# Side-chain changes in a minibinder against a HAD domain-containing protein

The target was a HAD domain-containing protein from Comamonadaceae.

Target sequence: MKTESSPVLFLDFDGVTHPDPCDKDQLFQSLPLIEAVLRRYPGVLVILSTTWRTTHPLDELKDLFSSDIAERVLGGTPLLNLYDLAWYPAPISTRSRQREIEAWLHQNRTLNYPWVAIDDRPWWFESECSNLLVTSAITGFTESDADRLEEMILRRCS

Starting binder sequence: NREAERRFNRLYIVLADYVYFFYELFGDEDPELEELFERFEEFEERFEAEGITEEIYEELERLYRELLRLARRYAAEDPRYLRHLRAMERALQ

This is the structural model for those sequences.
Amino acid sequence: MKTESSPVLFLDFDGVTHPDPCDKDQLFQSLPLIEAVLRRYPGVLVILSTTWRTTHPLDELKDLFSSDIAERVLGGTPLLNLYDLAWYPAPISTRSRQREIEAWLHQNRTLNYPWVAIDDRPWWFESECSNLLVTSAITGFTESDADRLEEMILRRCS
Amino acid sequence: NREAERRFNRLYIVLADYVYFFYELFGDEDPELEELFERFEEFEERFEAEGITEEIYEELERLYRELLRLARRYAAEDPRYLRHLRAMERALQ
Repeated sequence: MKTESSPVLFLDFDGVTHPDPCDKDQLFQSLPLIEAVLRRYPGVLVILSTTWRTTHPLDELKDLFSSDIAERVLGGTPLLNLYDLAWYPAPISTRSRQREIEAWLHQNRTLNYPWVAIDDRPWWFESECSNLLVTSAITGFTESDADRLEEMILRRCS
Repeated sequence: NREAERRFNRLYIVLADYVYFFYELFGDEDPELEELFERFEEFEERFEAEGITEEIYEELERLYRELLRLARRYAAEDPRYLRHLRAMERALQ
């Protein structure tokens, strides 16, 4: 491998690639900013964490990306049946997205493999999660977020 | 009852997501939402301590209906929130 390791990027859509809520013409308006960072770090692969993965086949979701980035979108996180977890402690809601990410890492890498997530919902992650870049749902991903994303990627490259 | 536990978990997960989501958007502007958020935090402490009891289930349903009432108002004022409202309504069924 040319890069010994690059982090995996777990990418949400609503509130990230566009504001949530937004008008139809705003959908994916911030995706070019995310793609610009990904072009600078070609070792970073993308896994979709978005709920769009539950209603759209992967090929359709990949078509939203530029063709050079689409090749780097490998799949989506597994769907954990959280509704069957009634016996779990109350804080399950504060980590549900992170549990799906960790399941993917366990199945495809190791749990310690470096990763970054972009999400507007910090309550689905552990408190002060260092792997999470939190966007504002009001704006979606911004140029300031792009600077932060680059920093987080660089810290996780070996 | 397995079915009741699945329903509890469904309502809890959806409630938690939308109470935080709307709080980020409207918490500074809507005192009813601010109060609802405080009640939700108290509910979470009790739920963590007691697990699923009849009283905990009843409080979950009260919080859910209250948030749904606010969501109906938000969607009436801005139709872009109809998707969120419909998701919450589906989870009740």

However plausible, all structures and binding effects reported here were computed rather than measured.

## Binder helices 1 and 4

Step 1 combined V14A, E77R and H84N in the binder, which was predicted to bind far less strongly as a result. No reliable complex could be modelled, and the starting design remained the parent sequence. Binder H84 had hydrogen-bonded to target D20, whereas V14 had only grazed target Y83 and E77 had no persistent partner. Disruption of that hydrogen bond was a possible cause, although the changes were not separated.

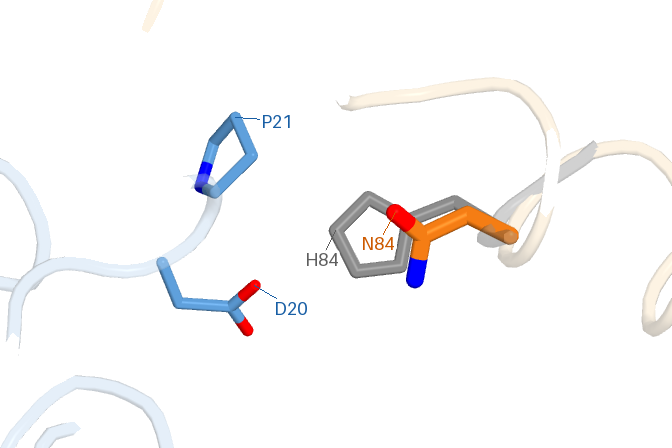
H84N near target D20 and P21, with the variant laid onto the parent pose; in all close-ups the old side chain is gray, the new one orange and target residues blue. Throughout, dashed lines are the polar contacts of just the one model drawn; the text goes by what most predictions agree on, which may be fewer bonds.

In step 2, calculations indicated that R6P, D17G and L25F, all in helix 1, strongly disfavored complex formation. The binding mode became uncertain, and the changes were dropped. Binder R6 had formed a salt bridge with target D84, and L25 had rested against target I138. Binder D17 had paired with target R121 and hydrogen-bonded to W123 and W124. Proline and glycine removed these charged groups and may also have destabilized the helix.

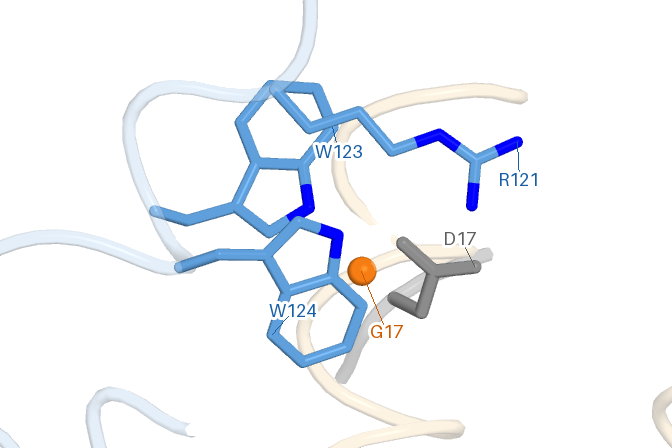
D17G with target R121, W123 and W124.

## Binder helix 2 and the flanking contacts

For F47S in step 3, the predicted binding verdict was essentially steady. This helix 2 phenylalanine had no lasting contact with the target, and serine merely brushed target W87, so there was apparently little to lose. The parent sequence was retained.

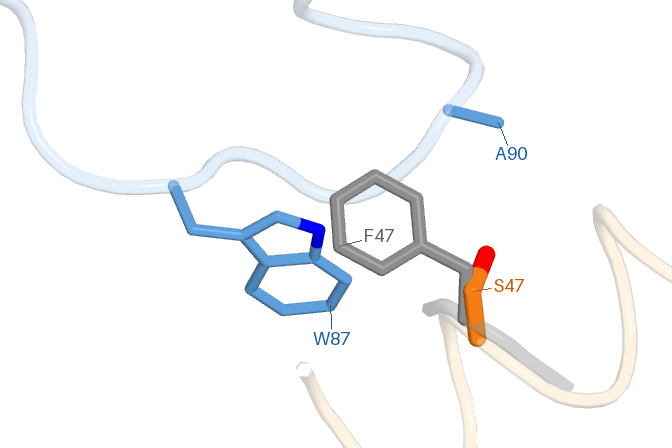
F47S with target W87 and A90.

With R6M, E44Q and R80Q in step 4, predicted binding became much worse. The variant could not be placed reliably on the target and was discarded. Methionine could not reproduce the salt bridge from binder R6 to target D84, and glutamine shortened the helix 4 side chain that had lain against target P21 and C22. Binder E44 had only skimmed target A90 and S93, making the arginines the likelier source of the loss.

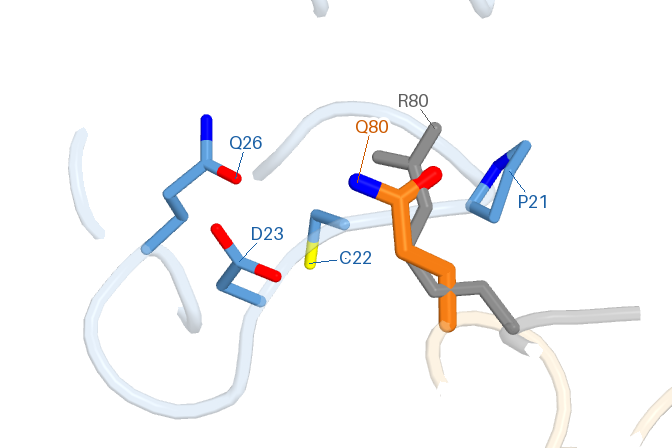
R80Q with target P21, C22, D23 and Q26.

Once A16M and F47Y were made in step 5, the modelled interaction was strengthened, and this variant became the parent sequence. Binder A16, in helix 1, had scarcely reached target S93 and W123, whereas the longer methionine nestled against target T94, W123 and W124. Binder Y47 met target P91, a contact that phenylalanine had not maintained. Either change could have helped by burying more nonpolar surface.

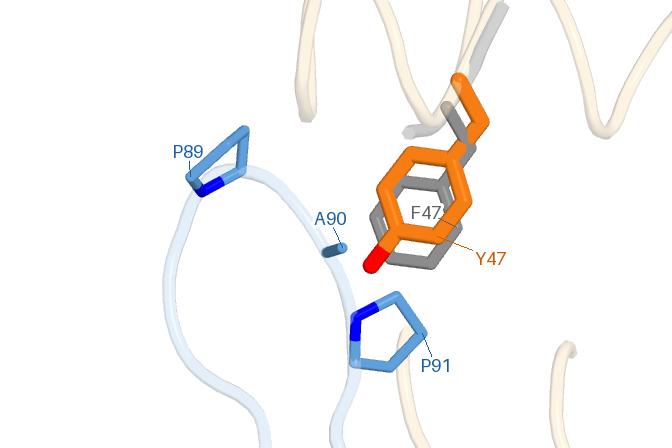
F47Y with target P89, A90 and P91.

## The target loops around D20 and I138

In step 6, a binder carrying F21T in helix 1 was expected to bind far less strongly, and it was not kept. The phenylalanine ring had spanned target D20, R121 and W123, but threonine reached only W123. Binder H84 also lost its hydrogen bond to target D20 and its contact with P21, while binder R83 approached the similarly charged target R121. The ring therefore seemed both to fill space and to support the neighboring helix 4 contacts.

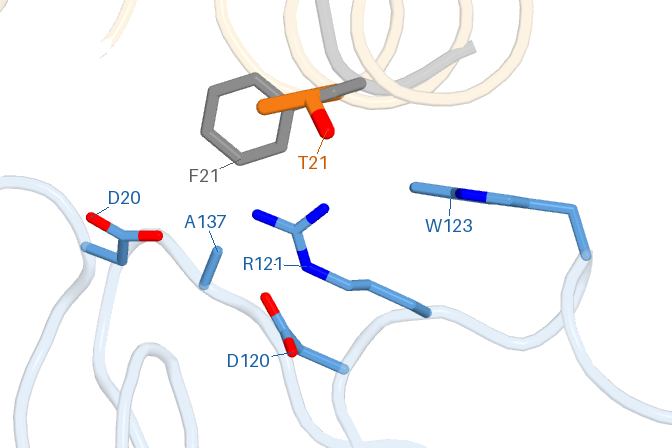
F21T with target D20, D120, R121, W123 and A137.

Calculations for step 7 indicated that L25H favored complex formation, and it entered the parent sequence. Histidine kept the leucine's contact with target I138 and added a hydrogen bond to the backbone of target D20. Binder E24 also settled against I138 and gained hydrogen bonds to target S136 and the A137 backbone. These gains apparently outweighed the loss of contact between binder N9 and target Y83, and between binder F21 and target W123. A polar ring may have suited loops that offered both nonpolar surface and exposed backbone.

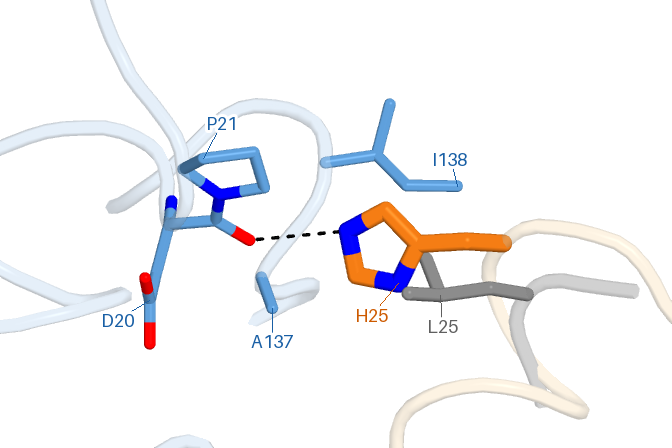
L25H with target D20, P21, A137 and I138.

For E5I, E24D and Y64F in step 8, the computed verdict was little changed, and the parent sequence stood. The shorter D24 lost the hydrogen bonds to target S136 and A137, making only glancing contact with target W123 and I138. Near the start of helix 1, binder E5 had just grazed target A86, whereas isoleucine lay against target W87, Y88 and P89. This nonpolar patch may have offset the lost bonds. Binder position 64, in helix 3, had no regular target contact in either form.

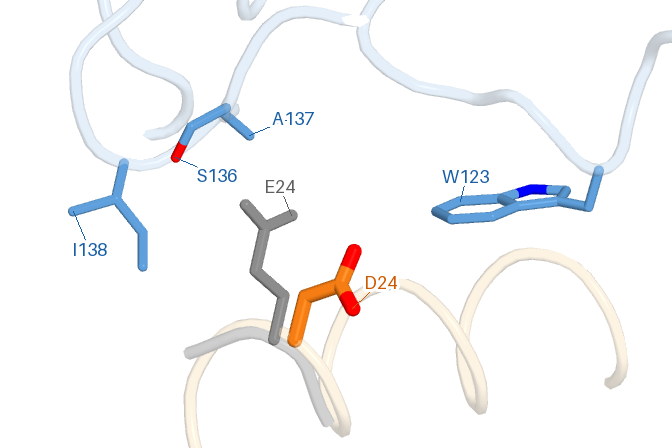
E24D with target W123, S136, A137 and I138.

When step 9 introduced F21T into the parent sequence containing H25, predicted binding became much worse, and the change was rejected. Phenylalanine had leaned on target D20, whereas threonine only brushed target R121 and W123. Binder M16 lost target T94, and binder D17 lost its hydrogen bond to target W124, suggesting that the smaller residue disturbed the seating of helix 1.

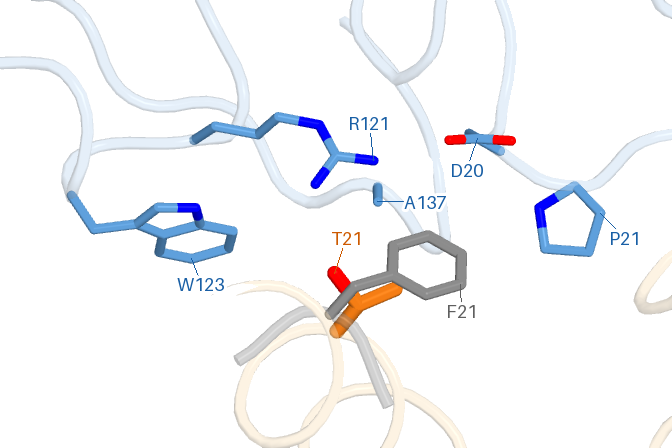
F21T with target D20, P21, R121, W123 and A137.

## The surface around target W123 and W124

Once R6K, M16E and Y81P were made in step 10, the predicted interaction was severely undermined. No dependable arrangement emerged, and none of the changes was kept. Glutamate put a charge where binder M16 had covered target T94 and W124. Proline removed the ring of binder Y81 from target P21 and may have distorted helix 4. Lysine preserved the positive charge that had paired with target D84, making it the mildest change chemically, though its own effect was unknown.

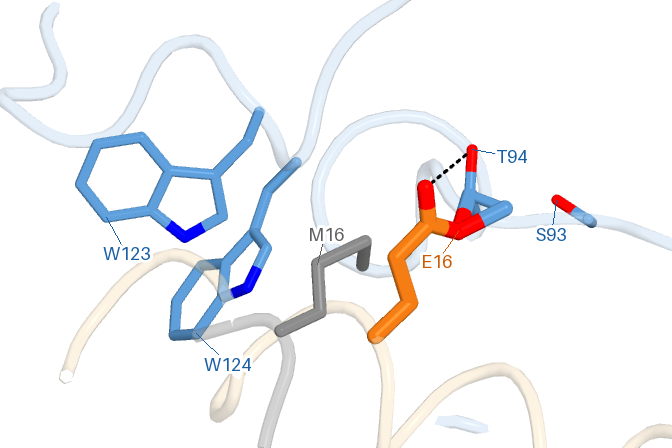
M16E with target S93, T94, W123 and W124.

With F21M and E24A in step 11, the binder was expected to bind less strongly, so the parent sequence was kept. Binder M21 touched target W123 instead of D20. Alanine gave up the hydrogen bonds of binder E24 to target S136 and A137, along with its contact with I138. Either the missing ring or the missing carboxylate could have been responsible.

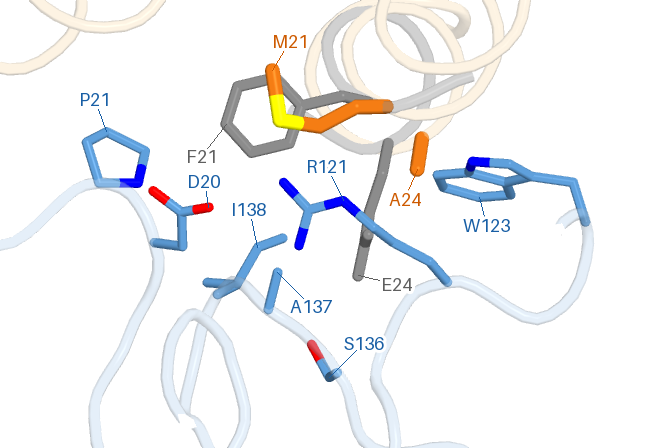
F21M and E24A with target D20, P21, R121, W123, S136, A137 and I138.

In step 12, calculations indicated that D17E and Y20V strongly disfavored complex formation, and both were discarded. Binder E17 retained the salt bridge with target R121 and still touched W123 and W124, but no longer hydrogen-bonded to them. Binder V20 still met target W123, with a smaller side chain than tyrosine, and binder M16 lost target T94. The extra methylene at position 17 may have misplaced the carboxylate, although valine could also have contributed.

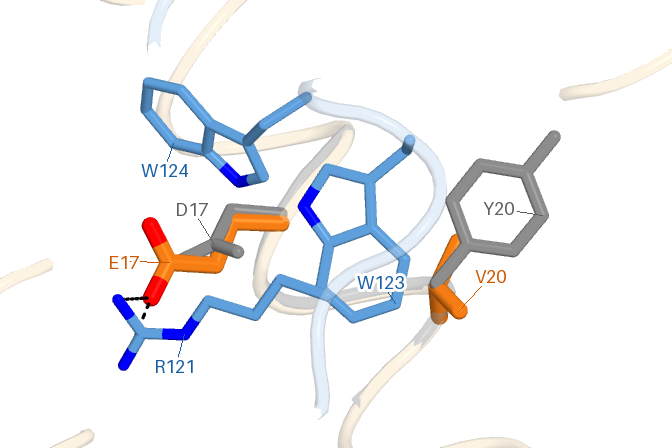
D17E and Y20V with target R121, W123 and W124.

## The region around target P21 and R121

For Y18K, E44K and Y81F in step 13, the predicted verdict was improved binding, and all three entered the parent sequence. Binder F81 kept the tyrosine's contact with target P21, suggesting that the hydroxyl was dispensable. Neither binder Y18 nor E44 had engaged the target consistently. In their place, K44 grazed target T94 and K18 brought a positive charge close to target R121, while binder H84 lost contact with target P21. These contacts did not explain the gain.

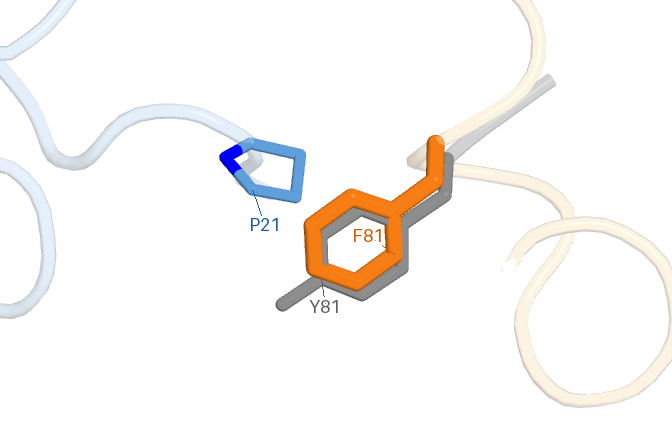
Y81F with target P21.

With I13V, D17N and E48D in step 14, predicted binding worsened, and the parent sequence was retained. The smaller V13 kept target W124 but lost L82 and Y83. Binder N17 hydrogen-bonded to target R121 and W123, but lacked the salt bridge and the hydrogen bond to W124. In helix 2, D48 no longer reached target P91. Binder R83 also lost its salt bridge with target D14 and moved near R121. Both reduced reach and the lost charge probably mattered, though their shares were unresolved.

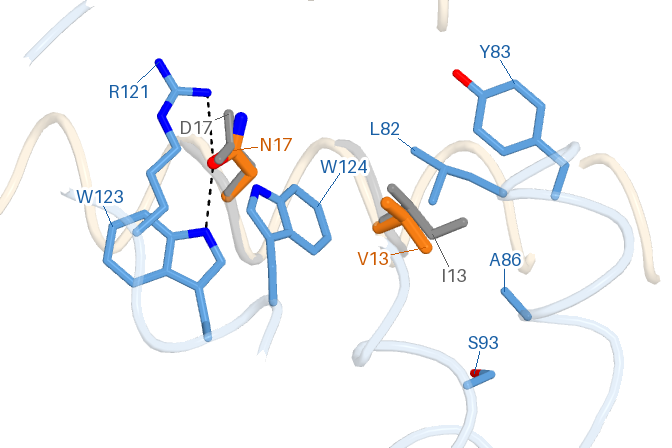
D17N and I13V with target L82, Y83, A86, S93, R121, W123 and W124.

Once F21T was made in the updated parent sequence in step 15, the modelled interaction was weakened, and phenylalanine was kept. Threonine gave up target D20 for marginal contact with target R121 and W123. Binder M16 gained contact with target W123, but binder R83 drew near the positive target R121. As before, threonine appeared too small to stand in for the ring.

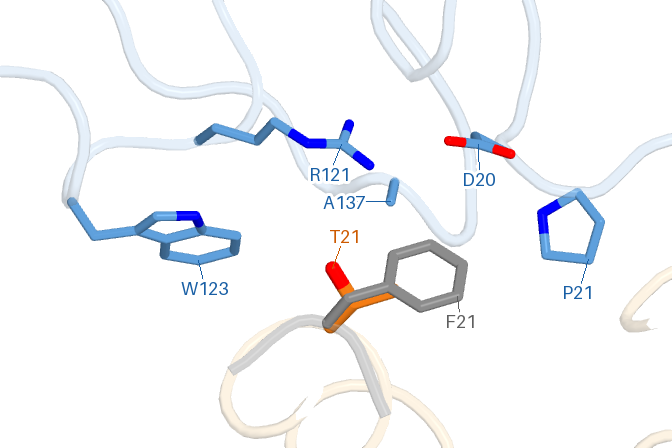
F21T with target D20, P21, R121, W123 and A137.

## The resulting interface

The best design was that of step 13, which carried A16M, Y18K, L25H, E44K, F47Y and Y81F. It was predicted to bind far better than the starting design, and its interface was modelled with confidence.

Final binder sequence: NREAERRFNRLYIVLMDKVYFFYEHFGDEDPELEELFERFEEFKERYEAEGITEEIYEELERLYRELLRLARRYAAEDPRFLRHLRAMERALQ

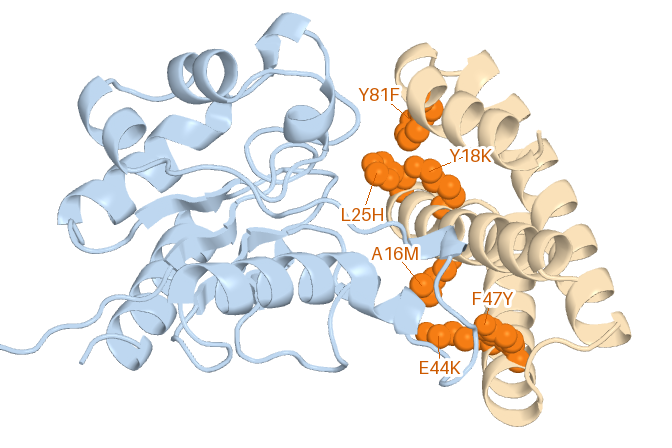
The whole final complex, with the target pale blue, the binder pale orange and side chains that differ from the start shown as orange spheres.

The predictions favored an interface carried by binder helices 1 and 4. The clearest evidence, from single changes, supported phenylalanine at binder position 21 against target D20, and histidine at 25, bridging the target D20 backbone and I138. Combined changes pointed to aspartate at binder position 17 for target R121, W123 and W124, flanked by large nonpolar or aromatic side chains at 13, 16 and 20. Binder E24 supplied hydrogen bonds to target S136 and A137, although a variant that lost them while gaining contacts elsewhere was tolerated.

At the edges, the models favored keeping binder R6 opposite target D84 and binder E48 against target P91. On helix 4, they supported R80 and an aromatic residue at 81 against target P21, R83 paired with target D14 and D20, and H84 hydrogen-bonded to target D20. None of these positions was tested alone.

The predictions argued most directly against threonine at binder position 21. Less directly, they argued against altering the length or charge of binder D17, placing an acid at 16, shortening the side chains at 13 and 20, and introducing proline or glycine into the contact helices.